# Nanobody changes against 4a-hydroxytetrahydrobiopterin dehydratase

Target, 4a-hydroxytetrahydrobiopterin dehydratase from Gammaproteobacteria: MSKLNDDLSKKKCQPCEGGLDPMTYDEAKHLLSKLSNGWILSQDGKKIYKDYKTKNYYEITSLINLVIWLSNKEDHHPEINFSYNTARITYFTYAINGLSENDFICASKIDLATKI

Starting nanobody binder (both chains numbered sequentially): DVQLVESGGGLVQPGGSLRLSCAASGRTSGIFAMGWFRQAPGKAREFVVAILKFGITKDAVSLEGRFTISRDNAKNTVYLQINSLRPEDTAVYYCASGDDIDGLELSDPGYYDYWGQGTLVTVSS

Co-folded model of the target and the binder:
Amino acid sequence: MSKLNDDLSKKKCQPCEGGLDPMTYDEAKHLLSKLSNGWILSQDGKKIYKDYKTKNYYEITSLINLVIWLSNKEDHHPEINFSYNTARITYFTYAINGLSENDFICASKIDLATKI
Amino acid sequence: DVQLVESGGGLVQPGGSLRLSCAASGRTSGIFAMGWFRQAPGKAREFVVAILKFGITKDAVSLEGRFTISRDNAKNTVYLQINSLRPEDTAVYYCASGDDIDGLELSDPGYYDYWGQGTLVTVSS
């Protein structure tokens, strides 16, 4: 078919059971490289986040509504902080106190929907 | 299932404008994206423009912004505004909908699950 099996946006989030180890810093950096520019790995390696700035409130709310919809669909939820024309989307997996593949899967789907 | 019905096609003169409508019915709450495609005689179906559930849009770069999509959520209807019509815009215009972000590729007809019957636009020479 194609080499797009490495494409995070084609994966589905899976339930993340407590007691599992979070992703290592090196594993997180590898998956971070598959995301669009602007996603940042936190210094402690436990979160990824991206800042958005738009022209107006309509555009920022369009982004936020997309993210909320995706969160319900994938049953995996980011922290969302936003104001008139800015937002920060932060992924973190509370069950394991760190990053899971789900955090990167969701980030990649946001990238897919926003790269227009 | 989703049913899509296009309308607004017809005969127009070069330089004119036309507005097509696509009314969606059925299980419309599941629609993630709606798009417009066109097919001229003897040619492949071509992507024109699409809109995501929450207002993000994409248009075909080759069409130079002459095609604009908009949506009326209260009527479950999307519109295609075609400006500066040219004879090469003559085609059957199809509305399509997709229900999933997974595998999203707005310009790929294979992404879309449901299609209307099409409406003919003829631009006189």

Every structure and binding outcome here is computed, and none is measured.

## D100->F and D102->L

In the binder's CDR3, D100 forms a salt bridge with target K73, while D102 pairs with target K12 and K109, close to the like-charged E74. Could D100->F and D102->L cost the binder some of its grip?

Prediction: Yes, the grip loosens, and no reliable pose emerges. Hydrophobic side chains cannot pair with lysines, which probably explains the loss. The starting design remains the baseline.

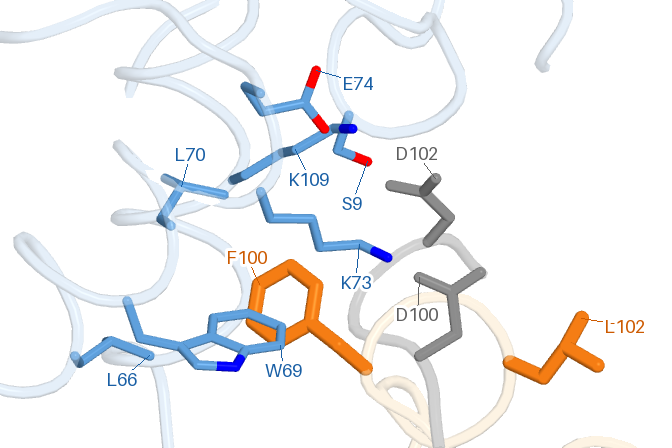
D100->F and D102->L overlaid on the earlier pose near target K73, E74 and K109, with old side chains gray, new ones orange and target residues blue. In every panel, a dashed line is a polar contact in that particular model; a bond that most other predictions lack is treated as absent in the text.

## T57->I and L104->M

Binder T57 in CDR2 grazes target I116, and L104 in CDR3 rests against target L112 and A113. Do T57->I and L104->M make the binder bind better?

Prediction: Yes, binding goes up. I57 has no lasting contact, and M104 packs against L112. Elsewhere, binder D102 gains a salt bridge to target K73 and binder G103 a backbone hydrogen bond to target S9, while binder I101 loses target L70. Flexible methionine may let CDR3 settle differently, though neither change is tested alone. This becomes the baseline.

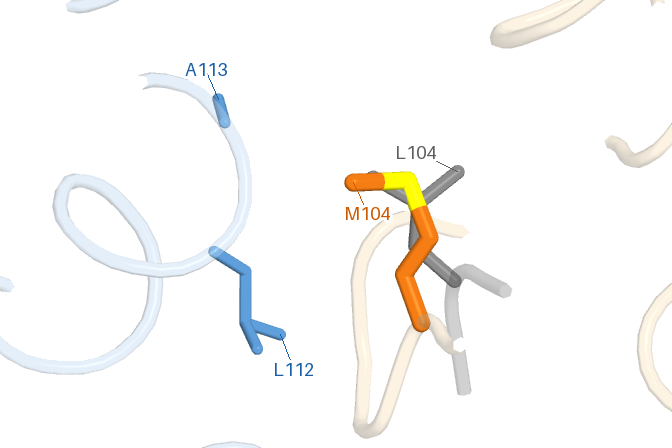
L104->M beside target L112 and A113.

## F54->W and D59->L

In CDR2, binder F54 lies against target N65, L66 and W69, and its backbone hydrogen-bonds to target S62. Binder D59 has no steady contact. Would F54->W with D59->L make a stronger or a weaker candidate?

Prediction: Much weaker, it seems, with no trustworthy placement on the target. Tryptophan may be too bulky for this helical surface, though D59->L could contribute. The baseline stands.

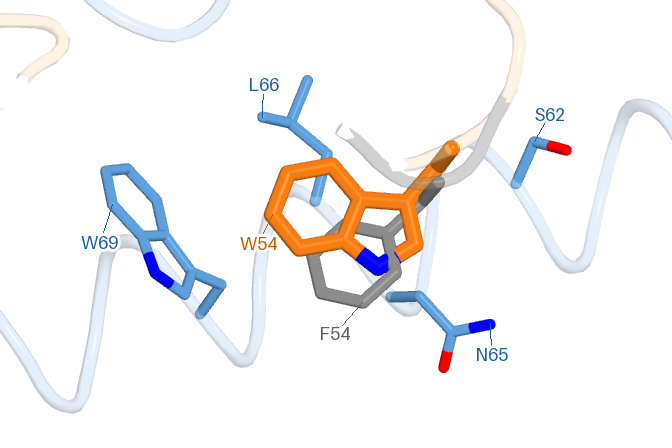
F54->W beside target S62, N65, L66 and W69.

## G30->S and K58->Q

Binder G30 in CDR1 makes no consistent contact, and K58 in CDR2 hydrogen-bonds to the backbone of target K115. Could G30->S and K58->Q weaken the binder's hold?

Prediction: No, the hold tightens. S30 still has no stable contact, but Q58 hydrogen-bonds to the backbone of target L112 and A113 and packs against K115. Its neutral amide may suit the exposed backbone at this helix end, although the gain belongs to the pair. Both changes enter the baseline.

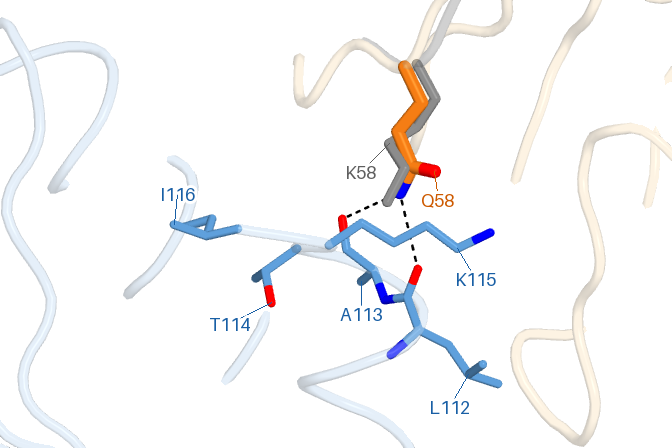
K58->Q beside target L112, A113 and K115.

## F32->T and I101->L

Binder F32 in CDR1 packs against target L66 and W69, and I101 in CDR3 against target W69 and K109. Do F32->T and I101->L improve binding?

Prediction: No, it binds far worse, and its position becomes uncertain. Threonine offers less hydrophobic surface than phenylalanine, and leucine branches differently from isoleucine, so either could spoil the fit around W69. Neither is kept.

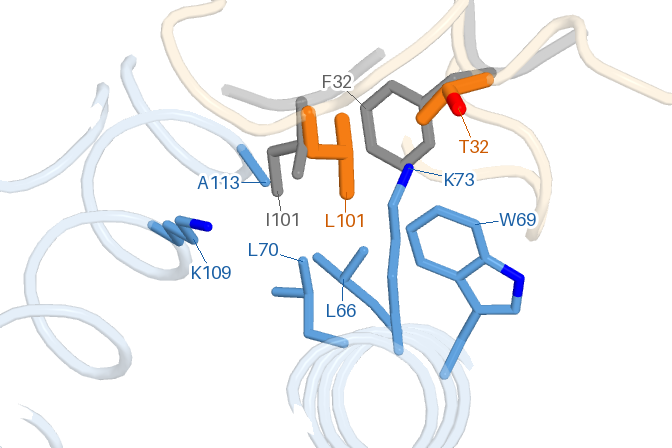
F32->T and I101->L near target L66, W69 and K109.

## F32->H and F54->Y

Binder F32 and F54 both touch target L66 and W69, with F54 also reaching N65 and S62. Would the F32->H and F54->Y variant be stronger or weaker?

Prediction: Far weaker, it seems, and it finds no convincing pose. Both replacements are aromatic but add polar groups, which may be costly to bury against leucine and tryptophan. The baseline is unchanged.

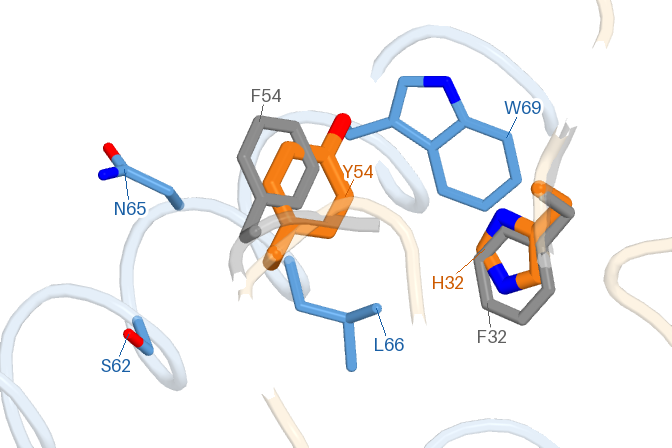
F32->H and F54->Y overlaid on the earlier pose by target N65, L66 and W69.

## I101->L and D102->E

In CDR3, binder I101 leans on target W69 and K109, while D102 forms salt bridges with target K73 and K109. Could I101->L and D102->E cost the binder some grip?

Prediction: Yes, the grip loosens sharply, leaving no dependable pose. Hydrophobicity and charge are preserved, so shape is the likely issue. I101->L now appears in two large losses, but a longer acid near target E74 could also hurt. Both changes are dropped.

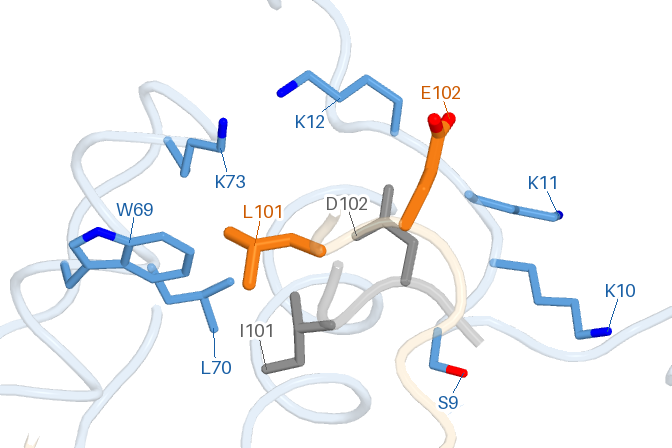
I101->L and D102->E near target K12, W69, L70 and K73.

## F32->V and F54->R

The rings of binder F32 in CDR1 and F54 in CDR2 share the target's L66 and W69 patch. Do F32->V and F54->R help binding?

Prediction: No, binding falls steeply, and the binder cannot be placed with confidence. Valine probably covers too little of the patch, while arginine brings a charge to a largely nonpolar surface. The baseline keeps both phenylalanines.

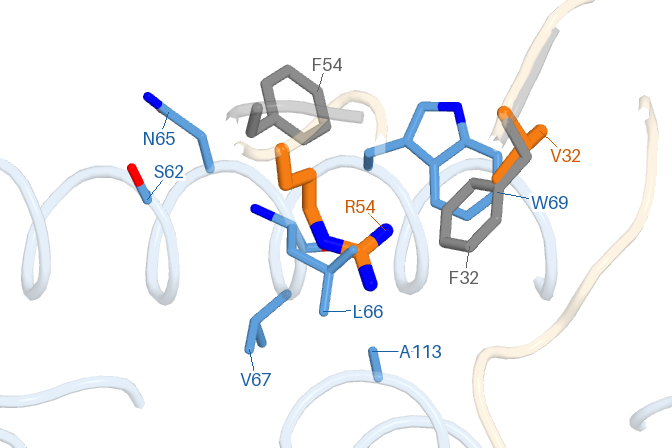
F32->V and F54->R overlaid on the earlier pose near target N65, L66 and W69.

## E105->D and Y112->W

Binder E105 and Y112 sit in CDR3, and neither touches the target steadily. Would E105->D with Y112->W be a stronger or a weaker candidate?

Prediction: Stronger, it seems. Neither new residue makes a lasting contact, so the contacts do not explain the gain, and an effect on loop shape is only a guess. This candidate becomes the baseline.

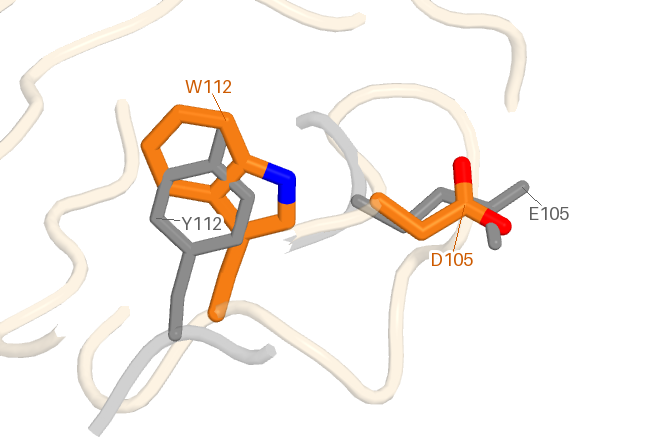
E105->D and Y112->W, with no target residue close enough to draw.

## Q58->K and M104->L

Binder Q58 hydrogen-bonds to the backbone of target L112 and A113, and binder M104 packs against L112. Could restoring the starting residues, through Q58->K and M104->L, loosen the grip?

Prediction: Yes, it loosens. K58 bonds instead to the backbone of target T114 and K115 and lies against K115 and I116, while L104 still touches L112. The shifted bonds or leucine's branched shape could be responsible. The baseline stays.

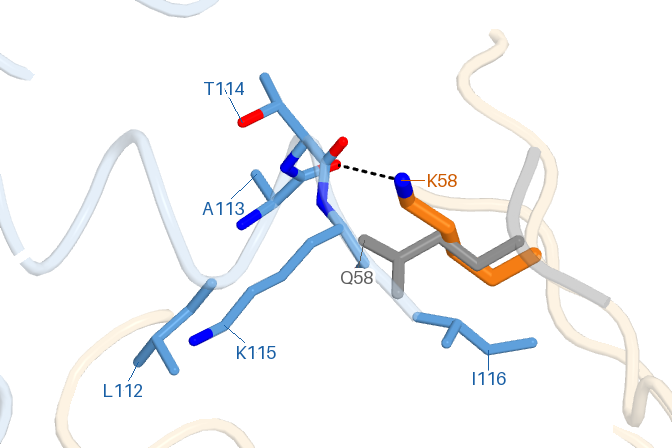
Q58->K along target residues L112 to I116.

## F54->E and D59->E

In CDR2, binder F54 covers target N65, L66 and W69 and bonds through its backbone to S62, while binder D59 has no regular partner. Do F54->E and D59->E make it bind better?

Prediction: No, it binds much worse, with no credible pose. The likelier cause is replacing a hydrophobic ring with an acid that is costly to shield from water. Neither change is carried forward.

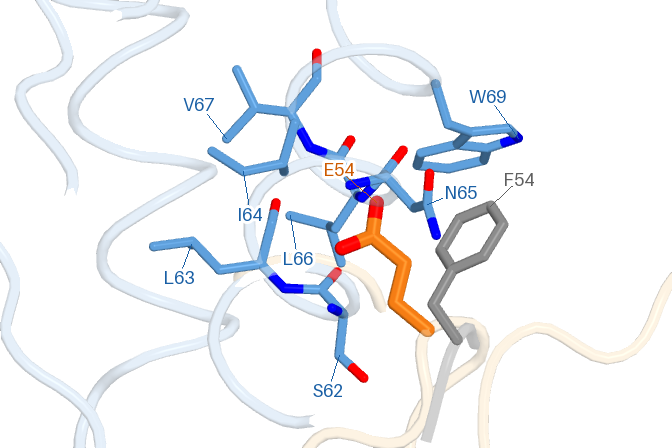
F54->E overlaid on the earlier pose beside target S62, N65, L66 and W69.

## L52->K and G55->S

Also in CDR2, binder L52 packs against target A113, and G55 just brushes target Y58. Would L52->K with G55->S be stronger or weaker?

Prediction: Much weaker, it seems, and no clear binding arrangement appears. Lysine puts a charge against a nonpolar alanine, and losing glycine may strain the loop beside binder F54. Either could matter, and the baseline is retained.

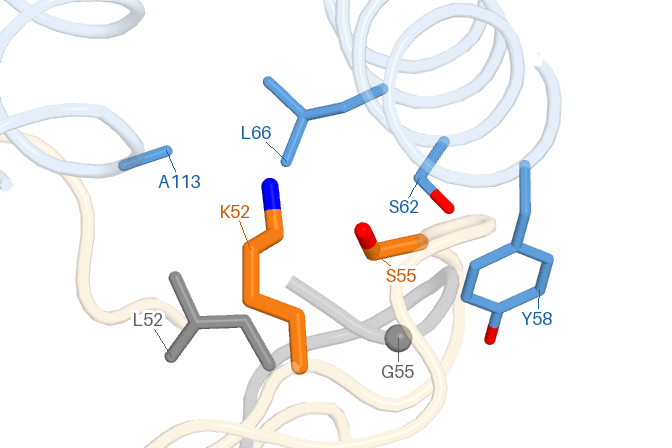
L52->K and G55->S overlaid on the earlier pose near target Y58, L66 and A113.

## D59->E and D100->R

Binder D59 in CDR2 has no steady contact, and D100 in CDR3 now only skims target K73. Could D59->E and D100->R cost some grip?

Prediction: No, the grip stays about as before. Neither new side chain engages the target consistently, which probably explains why even a charge reversal is tolerated. The result also points to F54->E as the cause of the earlier loss alongside D59->E. The baseline does not change.

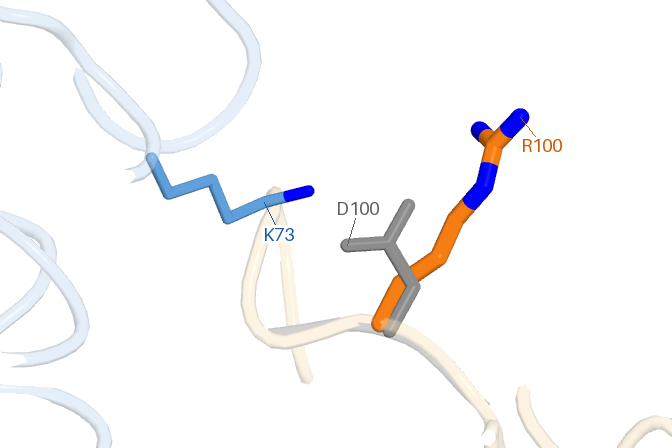
D100->R near target K73.

## S30->G and Q58->K

Binder S30 in CDR1 lacks a stable contact, while Q58 in CDR2 bonds to the backbone of target L112 and A113. Do S30->G and Q58->K improve binding?

Prediction: No, binding stays about the same. G30 has no steady partner, and K58 bonds to the backbone of target K115. Either residue at 58 can apparently find a backbone partner, so this pair's earlier gain may depend on the surrounding sequence. That also makes M104->L the likelier cause of the loss when it accompanied Q58->K. The baseline keeps S30 and Q58.

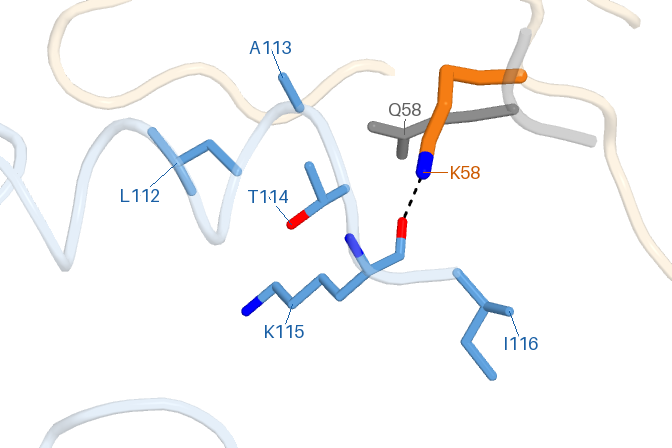
Q58->K near target L112, A113 and K115.

## K53->H and D59->G

In CDR2, binder K53 lies against target W69, and D59 makes no persistent contact. Would K53->H with D59->G be a stronger or a weaker candidate?

Prediction: Weaker, it seems. H53 loses the W69 contact, and G59 gains none. Lysine's long chain may reach the tryptophan ring where histidine cannot, though glycine could also loosen the backbone. The baseline holds.

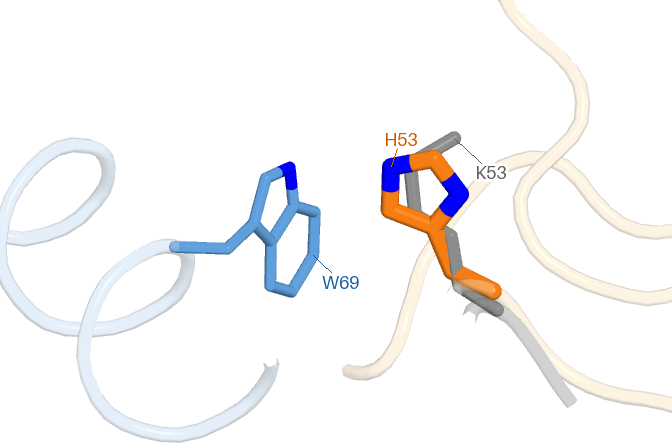
K53->H beside target W69.

## F54->N and D102->S

Binder F54 packs on target N65, L66 and W69, and binder D102 pairs with target K73 and K109. Could F54->N and D102->S weaken the grip?

Prediction: Yes, by a lot, and no reliable pose remains. The small polar replacements give up both a hydrophobic ring and a charge, so either loss could account for it. Neither is adopted.

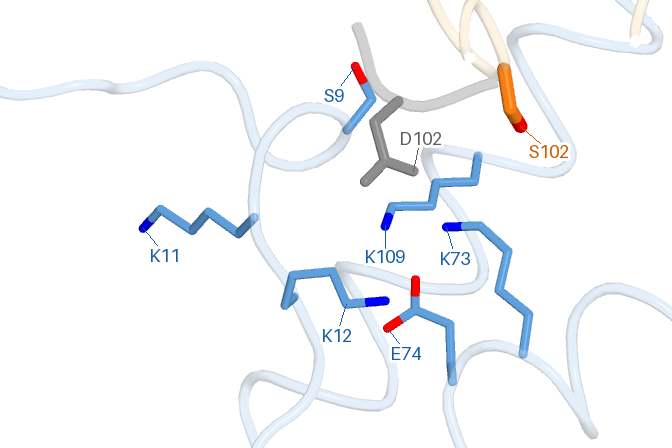
D102->S overlaid on the earlier pose near target K73, E74 and K109.

## The best design

The final baseline carries G30->S, T57->I, K58->Q, L104->M, E105->D and Y112->W. It is predicted to bind far better than the start, with moderate confidence in the modelled interface.

Final sequence: DVQLVESGGGLVQPGGSLRLSCAASGRTSSIFAMGWFRQAPGKAREFVVAILKFGIIQDAVSLEGRFTISRDNAKNTVYLQINSLRPEDTAVYYCASGDDIDGMDLSDPGYWDYWGQGTLVTVSS

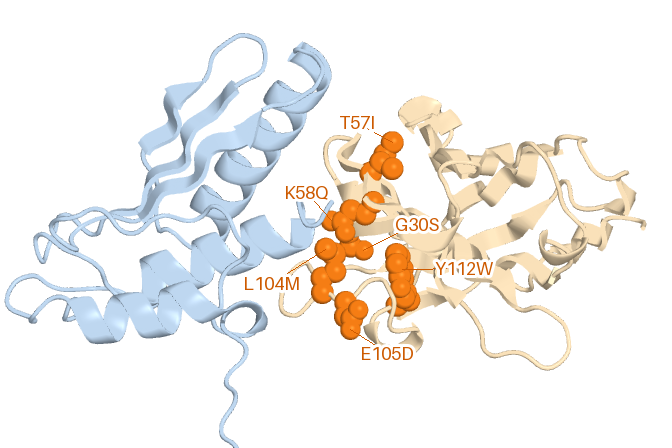
The final complex, with the target pale blue, the binder pale orange and side chains that differ from the start as orange spheres.

## What does this target want from a binder?

The predictions favor hydrophobic cover over target L66 and W69. Binder F32 and F54 supply phenylalanine rings, I56 packs against target S62 and L66, and I101 and the long K53 side chain also meet W69. Every candidate replacing F32, F54 or I101 is predicted to bind far worse, even with similar residues, though each carried two changes.

They also favor a short acid at binder 102 between target K73 and K109, with binder G103 bonding to the backbone of target S9. Around target L112 and A113, they favor nonpolar L52 and M104 on the binder, plus a hydrogen-bond donor at binder 58, where glutamine and lysine can both serve.

Binder positions 30, 59 and 100 look more tolerant, and the D105 and W112 pair is favored for reasons the contacts do not reveal. The predictions argue against polar, charged or resized side chains at binder 32 and 54, against reshaping I101 or the L52 and G55 pair, and against removing the charge of D102.